The target is VacJ from Brumimicrobium, possibly a single domain of the protein, with this sequence: MNEPITINRNAVLIIPKQAFFDWANSVFPEDPTNATDYSEYNTYLIAEDSFQDNAEEALENYWEFIFENELFDISTDDDDWPKDLTWELFKSFFNFHFSSIVTDLEDNPFYMEN

The starting design is a 91-residue minibinder: DDEEELEGNREGLRRIRRKLARQIFFVRKRIQELVAEKLSPEEQKEFAKKFKEYNQEAKELQKSGDLEALIAFLRAELEELKEIKEELEKL

Co-folded model of the target and the binder:
Amino acid sequence: MNEPITINRNAVLIIPKQAFFDWANSVFPEDPTNATDYSEYNTYLIAEDSFQDNAEEALENYWEFIFENELFDISTDDDDWPKDLTWELFKSFFNFHFSSIVTDLEDNPFYMEN
Amino acid sequence: DDEEELEGNREGLRRIRRKLARQIFFVRKRIQELVAEKLSPEEQKEFAKKFKEYNQEAKELQKSGDLEALIAFLRAELEELKEIKEELEKL
């Protein structure tokens, strides 16, 4: 077994807020979404960034993709999504937690799913 | 407590649904790139129509509350999308 390594990525954890649940439940009131459904938050690996103290700059290149992916998890139909995906709306839907040190404890390489 | 056990089983199924949706999102994004690169505008419209049809079926199943049927549909969609992606990559 090889020594664990620190990887050249930062992790960002996306934590839904009430506005996200309110939107999801407006789309599918028949199948409500609540905090217990999101006890397992999505984590994204992003490039290392010298502006780690400024989450907005760290997420500048990623937040729209993240927003779309989180909305897609609820509805694959983008007609159901908010019509104007803005940074301010993103912040109203999600808290995020930033981790600048990520250690891989496994020996085997990452693989790419297609 | 039977009710708690049933809720736990549905929680696991919801997790599976989300994972499938995630995988579908990524494959669809890749397909859209390939379609824009390699296919005519008319063929591009046919793919947009195909995705719209998938969306309508998934939405109907989600509204029905039949989570297992929804998961089965999403698995089938993912398999079809992977085949489409492979064919487009050969062009």

Every structure here is a prediction, and every statement about binding is inferred from those predictions, with nothing measured.

The binder meets the target mainly through two helices. On helix 1, Phe25 lies against the target's Phe65, Glu68, Asn69 and Phe72. The binder's Ala21, Ile24 and Arg28 also touch Phe72, and its Phe26 touches Phe65. Nearby, binder residues Arg14 and Lys29 form salt bridges, the first with target Asp31 and Asp37 and the second with Glu68.

On helix 2, Asn55 hydrogen-bonds to the target's Thr76, and Lys59 pairs with its Asp77 and Asp80. Binder residues Lys59, Gln62 and Lys63 all rest on target Phe28. This design is the first template, meaning the best design so far, on which each candidate is built.

What happens with R22K and Q23K in helix 1, together with K59L in helix 2? Predicted binding is weaker. Lys23 gains a salt bridge to the target's Glu113, but the shorter Lys22 loses arginine's hydrogen bond to target Asn42. Leu59 still touches the target's Phe28 but has no charge to offer Asp77 and Asp80. The lost polar contacts plausibly outweigh the new one, though no single mutation can be blamed.

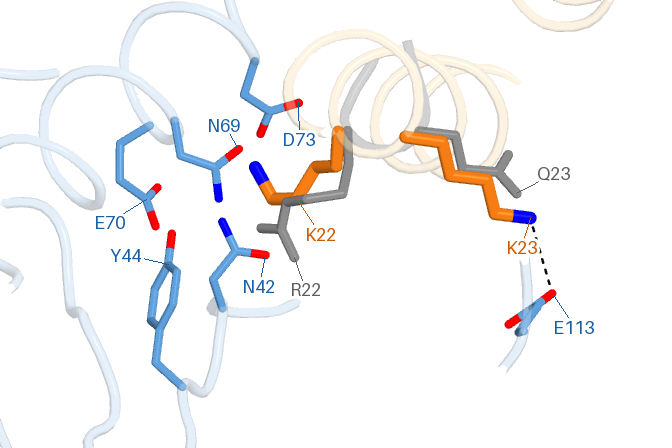
R22K and Q23K near target Asn42, Asn69 and Glu113, with old side chains gray, new ones orange and target residues blue. Throughout, dashed lines are the polar contacts of just the one model drawn; some don't hold up in repeat predictions, and the text doesn't count them.

Does R15V, alone in helix 1, make a difference? Computed binding is about the same, and the template stays. Arginine only grazes the target's Glu40, and so does valine. The binder's Arg14 also loses its salt bridge to target Asp37, which suggests that this pair is dispensable.

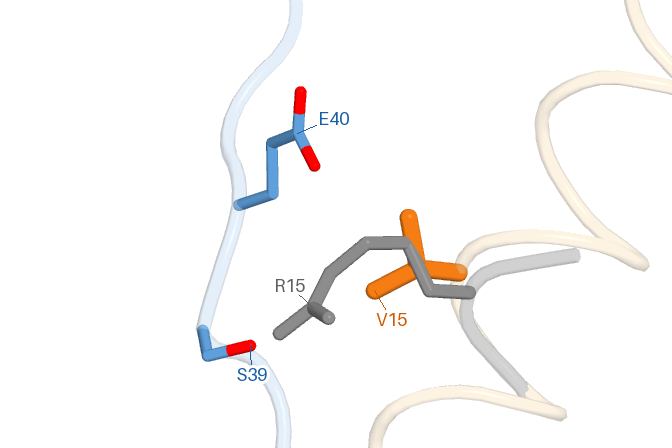
R15V beside target Ser39 and Glu40.

How about R15D and R18L in helix 1, with K85Y in helix 3? Computed binding goes down. Asp15 and Tyr85 make no lasting contact where the old residues made faint ones, and Leu18 lies against the target's Asp73 where arginine lay against Tyr38. Elsewhere in the binder, Lys19 gains a salt bridge to target Glu113, while Asn55 loses a hydrogen bond to Thr76. Removing three positive charges and adding a negative one probably suits this acidic target poorly.

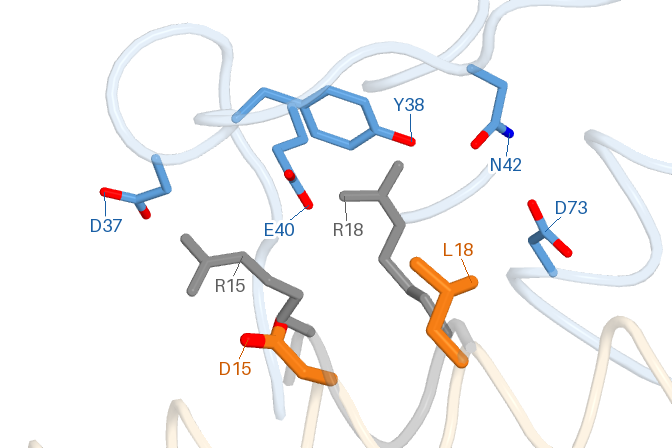
R18L and R15D with target Tyr38, Glu40 and Asp73.

What do I24F and F25K in helix 1 do alongside K63D in helix 2? Predicted binding is far weaker. The complex has no reliable predicted arrangement, so the new contacts cannot be read. In the template, Ile24 and Phe25 cover the target's Phe72, and Lys63 lies against its Glu30. Replacing an aromatic ring with a charge in a hydrophobic patch is a likely cause, but the bulkier Phe24 and acidic Asp63 may contribute.

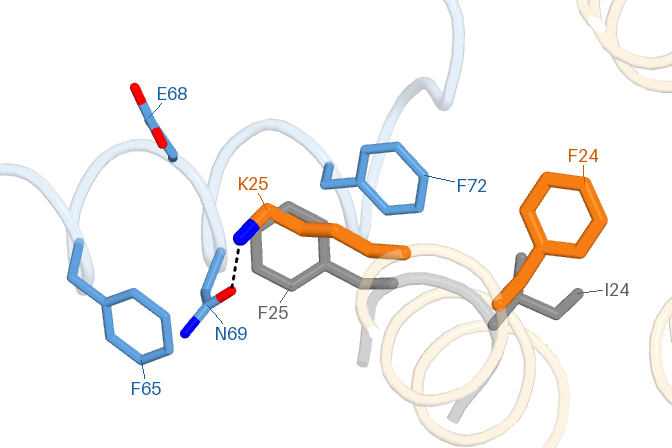
F25K and I24F with target Phe65, Glu68, Asn69 and Phe72.

Suppose the mutations are R14H, R18E and I24F, all in helix 1: what follows? Computed binding drops sharply. His14 keeps neither of arginine's salt bridges to the target's Asp31 and Asp37. Glu18 gives up the contact with target Tyr38 and brings a negative charge to the edge of Asp73. Phe24 still meets the target's Phe72, although the binder's Ala21 no longer does. Both the charge changes and the larger side chain could be responsible.

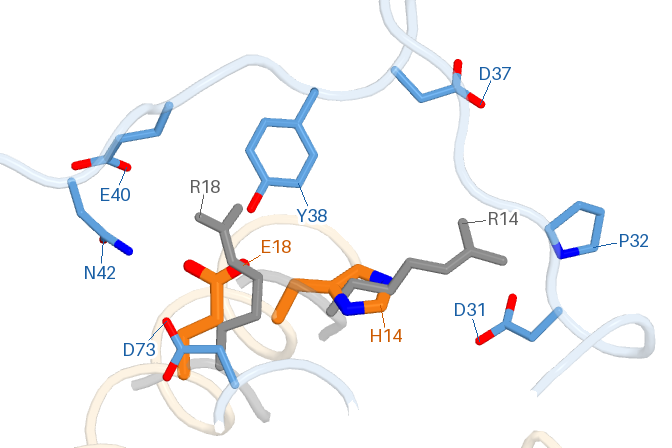
R18E and R14H among target Asp31, Asp37, Tyr38 and Asp73.

Where do F25V, F26L and R28K, also in helix 1, lead? They give much weaker predicted binding, again with no trustworthy placement of the binder. All three shrink side chains that rest on the target's Phe65 or Phe72. Valine is hydrophobic, but probably too small to cover the surface that Phe25 does. Both candidates that replace Phe25 fare very badly, which points to its importance without isolating it.

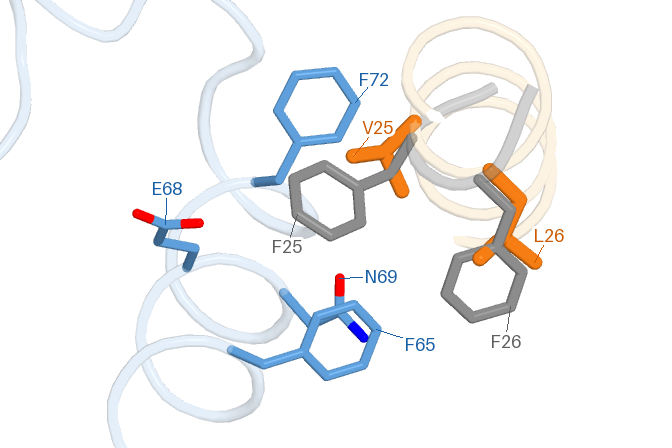
F25V and F26L facing target Phe65, Glu68, Asn69 and Phe72.

What if K59L is combined with R15K and Q23M in helix 1? Binding is predicted to be weaker. Lys15 only brushes the target's Ser39 and Glu40, and Met23 finds no steady partner. Leu59 again keeps target Phe28 and forfeits the salt bridges to Asp77 and Asp80, even as the binder's Lys52 picks up Asp77. Lysine seems to do two jobs at position 59, packing with its carbon chain and pairing with its charged tip, and leucine can do only the first.

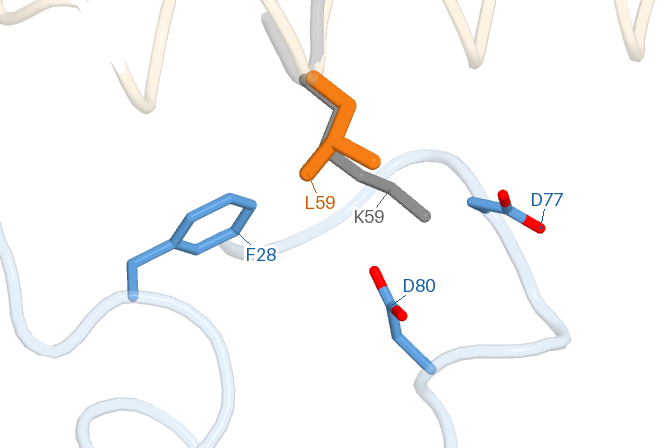
K59L with target Phe28, Asp77 and Asp80.

How does the single mutation N55Y in helix 2 fare? Computed binding goes down a long way. Tyrosine still lies against the target's Thr76 and Asp77, but asparagine's hydrogen bonds to the side chain and backbone of Thr76 are gone. Contacts gained by the binder's Arg18 and Lys19 do not make up the difference. This site appears to need a short polar group that can bond to the target's loop at close range.

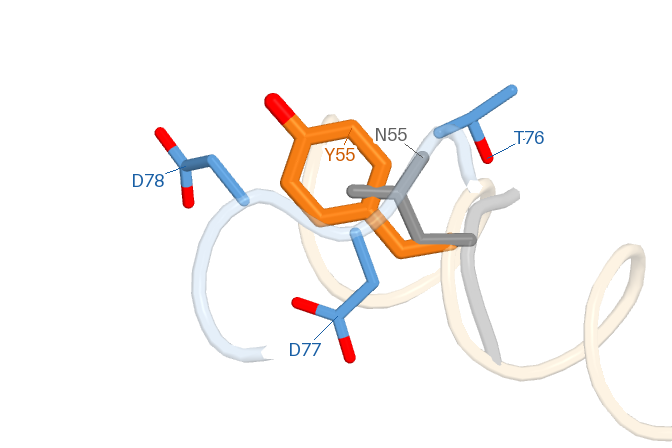
N55Y against target Thr76, Asp77 and Asp78.

What is the effect of reversing one charge in helix 2 with K63E? Predicted binding weakens. Lysine touches both Phe28 and Glu30 of the target, whereas glutamate keeps only Phe28. Repulsion between the two glutamates is the natural inference, and it also fits the poor result of the candidate containing K63D.

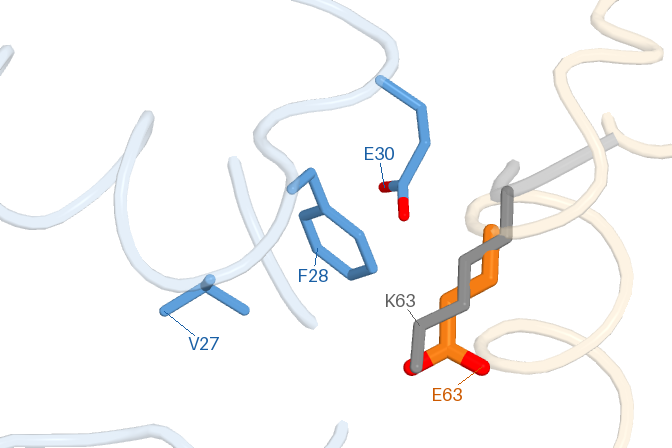
K63E near target Val27, Phe28 and Glu30.

And what of F26V on its own, in helix 1? Computed binding hardly moves, so the template is retained. Valine loses the ring's contact with the target's Phe65 at no evident cost. A residue can evidently touch the target without contributing much. This also makes F26L a less likely culprit in the earlier candidate that carried F25V.

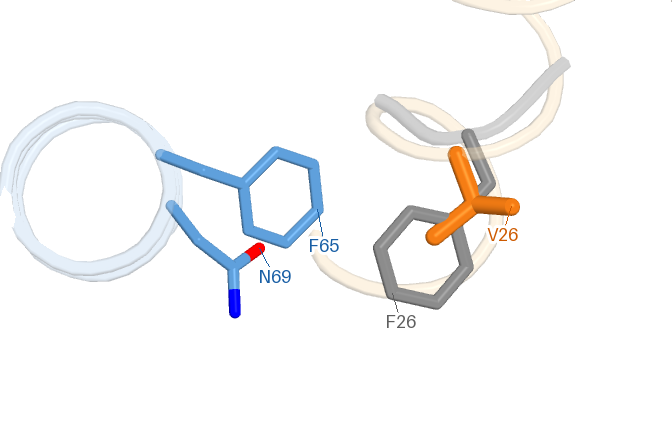
F26V beside target Phe65 and Asn69.

What comes of E11D in helix 1 with A58L and Q62L in helix 2? Predicted binding is much weaker. Asp11 loses a faint contact with the target's Thr36 and Asp37, and Leu58 presses on Thr76, which alanine only skims. Leu62 loses glutamine's contact with target Phe28, and the binder's Lys63 comes off that ring too. The extra bulk at position 58 may push helix 2 out of place, though the three mutations cannot be separated.

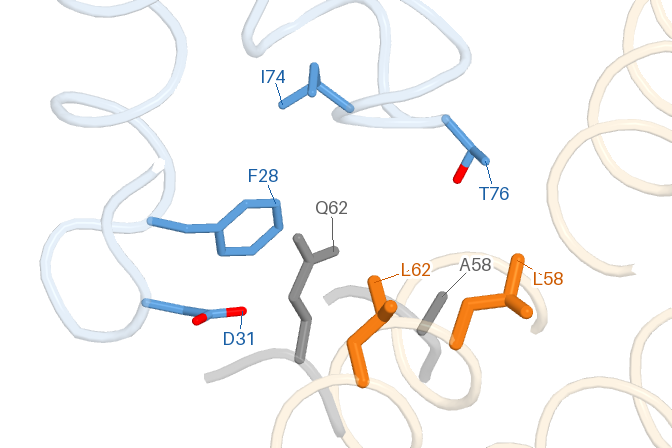
Q62L and A58L with target Phe28, Asp31, Ile74 and Thr76.

What does Q62K do by itself in helix 2? Predicted binding is stronger, and this candidate becomes the template. Lysine preserves glutamine's contact with the target's Phe28 and adds a salt bridge to Asp31, which the binder's Arg14 relinquishes. The binder's Arg17 also gains a salt bridge with target Asp73, and Arg18 settles against the same residue. Like position 59, this site seems to suit a long side chain that passes an aromatic ring and ends at a carboxylate.

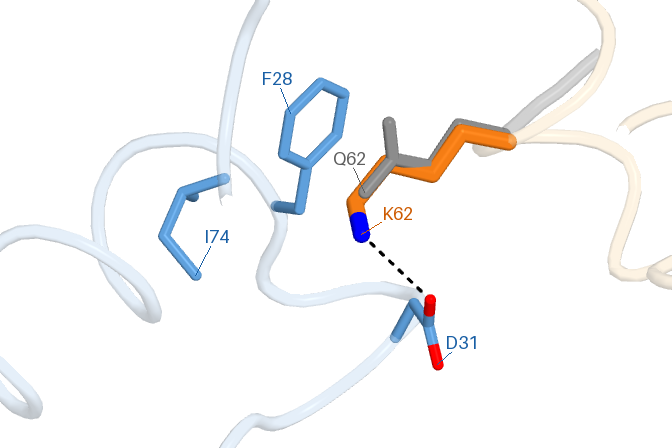
Q62K with target Phe28, Asp31 and Ile74.

On this template, does F26I in helix 1 matter? Computed binding is essentially unchanged, and the mutation is not carried forward. Isoleucine makes only glancing contact with the target's Phe65. Together with the valine result, this suggests that position 26 does not need an aromatic ring.

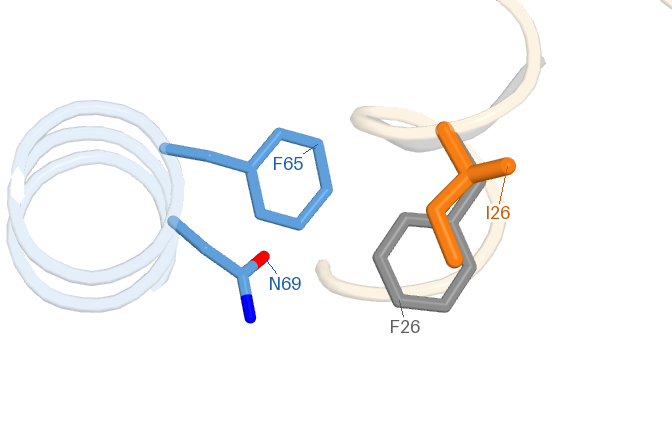
F26I beside target Phe65 and Asn69.

What happens when A21W puts a large ring into helix 1? Computed binding goes down. Alanine touches only the target's Phe72, while tryptophan spreads over the whole stretch from Phe72 to Thr76. Meanwhile, the salt bridge from the binder's Lys62 to target Asp31 disappears. The ring may be wedging the partners apart, so a wider local contact need not mean a better fit.

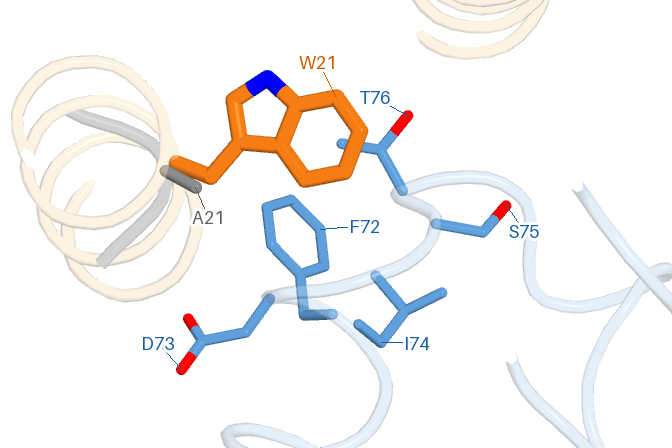
A21W along target Phe72, Asp73, Ile74, Ser75 and Thr76.

How do N55D and K63R in helix 2 perform with K85R in helix 3? Computed binding goes up, and all three pass into the template. Arg63 keeps its packing on the target's Phe28 and Glu30 and adds a salt bridge to Glu30. Asp55 retains one hydrogen bond to target Thr76, but loses the one to its backbone and sits close to the like-charged Asp77. Arg85 just reaches the target's Asn114. The new salt bridge is the most plausible source of the gain, and Asp55 may simply be tolerated.

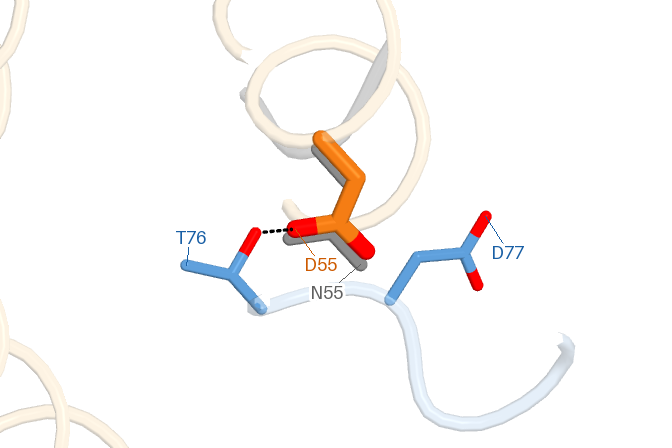
N55D against target Thr76 and Asp77.

What about E7P, in a loop near the binder's N-terminus, with R22N and K29R in helix 1? Predicted binding strengthens, making this the template. Arg22 has only a tenuous hold on the target's Asn42 and Asn69 in the preceding template, whereas Asn22 hydrogen-bonds to both. An amide can donate and accept such bonds, which suits two asparagine partners. Arg29 maintains the salt bridge to target Glu68 and adds packing on Phe65. Position 7 has no steady target contact before or after, and the three mutations' shares in the gain are unknown.

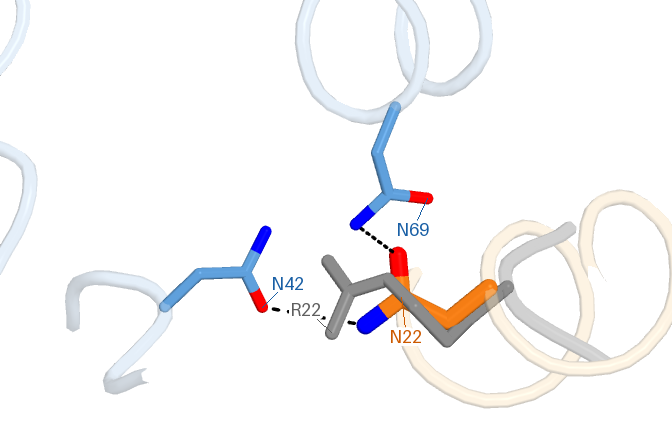
R22N with target Asn42 and Asn69.

What results from A21L in helix 1 with K52D and K62L in helix 2? The candidate is weaker in predicted binding. Leu21 packs more fully than alanine on the target's Phe72 and Asp73, but the binder's Arg17 loses its bonds to Asp73, and Asn22 loses its bond to target Asn42. Asp52 abandons lysine's salt bridges to the target's Asp77, Asp78 and Asp79. Leu62 keeps target Phe28 but cannot pair with Asp31, which returns to the binder's Arg14. Crowding and lost charge pairs probably both contribute.

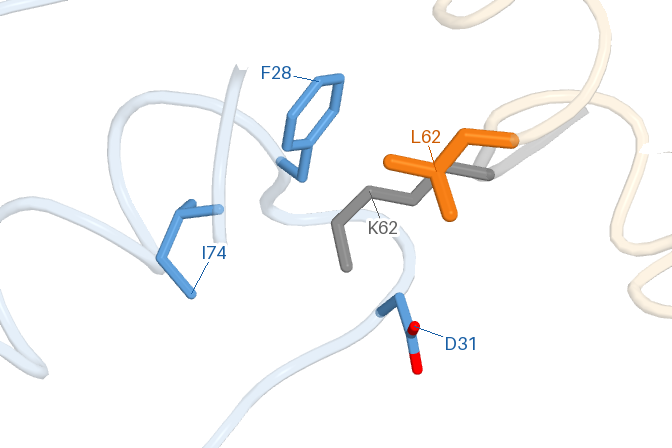
K62L with target Phe28, Asp31 and Ile74.

The best design overall is therefore the template carrying E7P, R22N, K29R, N55D, Q62K, K63R and K85R. Its predicted binding is far stronger than that of the starting design, and its interface is modelled with confidence.

Its sequence is: DDEEELPGNREGLRRIRRKLANQIFFVRRRIQELVAEKLSPEEQKEFAKKFKEYDQEAKELKRSGDLEALIAFLRAELEELKEIREELEKL

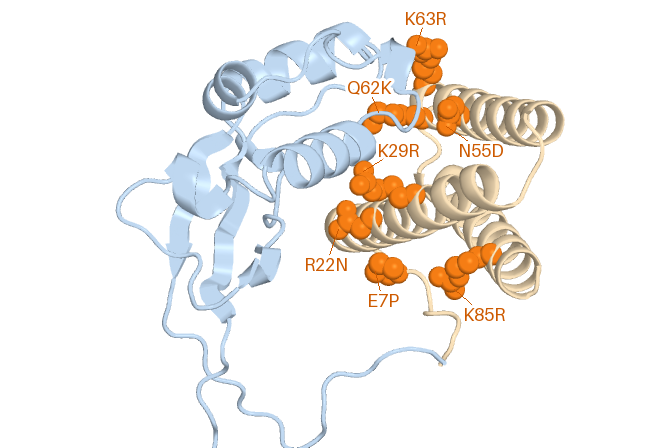
The whole final complex, with the target pale blue, the binder pale orange and side chains that differ from the start as orange spheres.

What, then, does this target want from a binder? The predictions favor a hydrophobic center on helix 1, with Phe25 covering the target's Phe65 and Phe72 and with Ile24 and Arg28 beside it. They favor a small residue at binder position 21, while position 26 tolerates smaller hydrophobic side chains.

Around that center, they favor long, positively charged side chains. On helix 1, Arg17 and Arg18 meet the target's Asp73, and Arg29 meets its Glu68. On helix 2, Lys52 faces the target's run from Asp77 to Asp79. The binder's Lys59, Lys62 and Arg63 each lie on target Phe28 while reaching a carboxylate. Short hydrogen-bonding side chains suit binder position 22, opposite the target's Asn42 and Asn69, and position 55, opposite Thr76.

The predictions argue against bulky rings at binder positions 21 and 55 and an acidic residue at 63. On the less direct evidence of combined mutations, they also disfavor replacing Phe25, enlarging Ile24 or Ala58, and trading the charge-paired lysines of helix 2 for leucine or aspartate.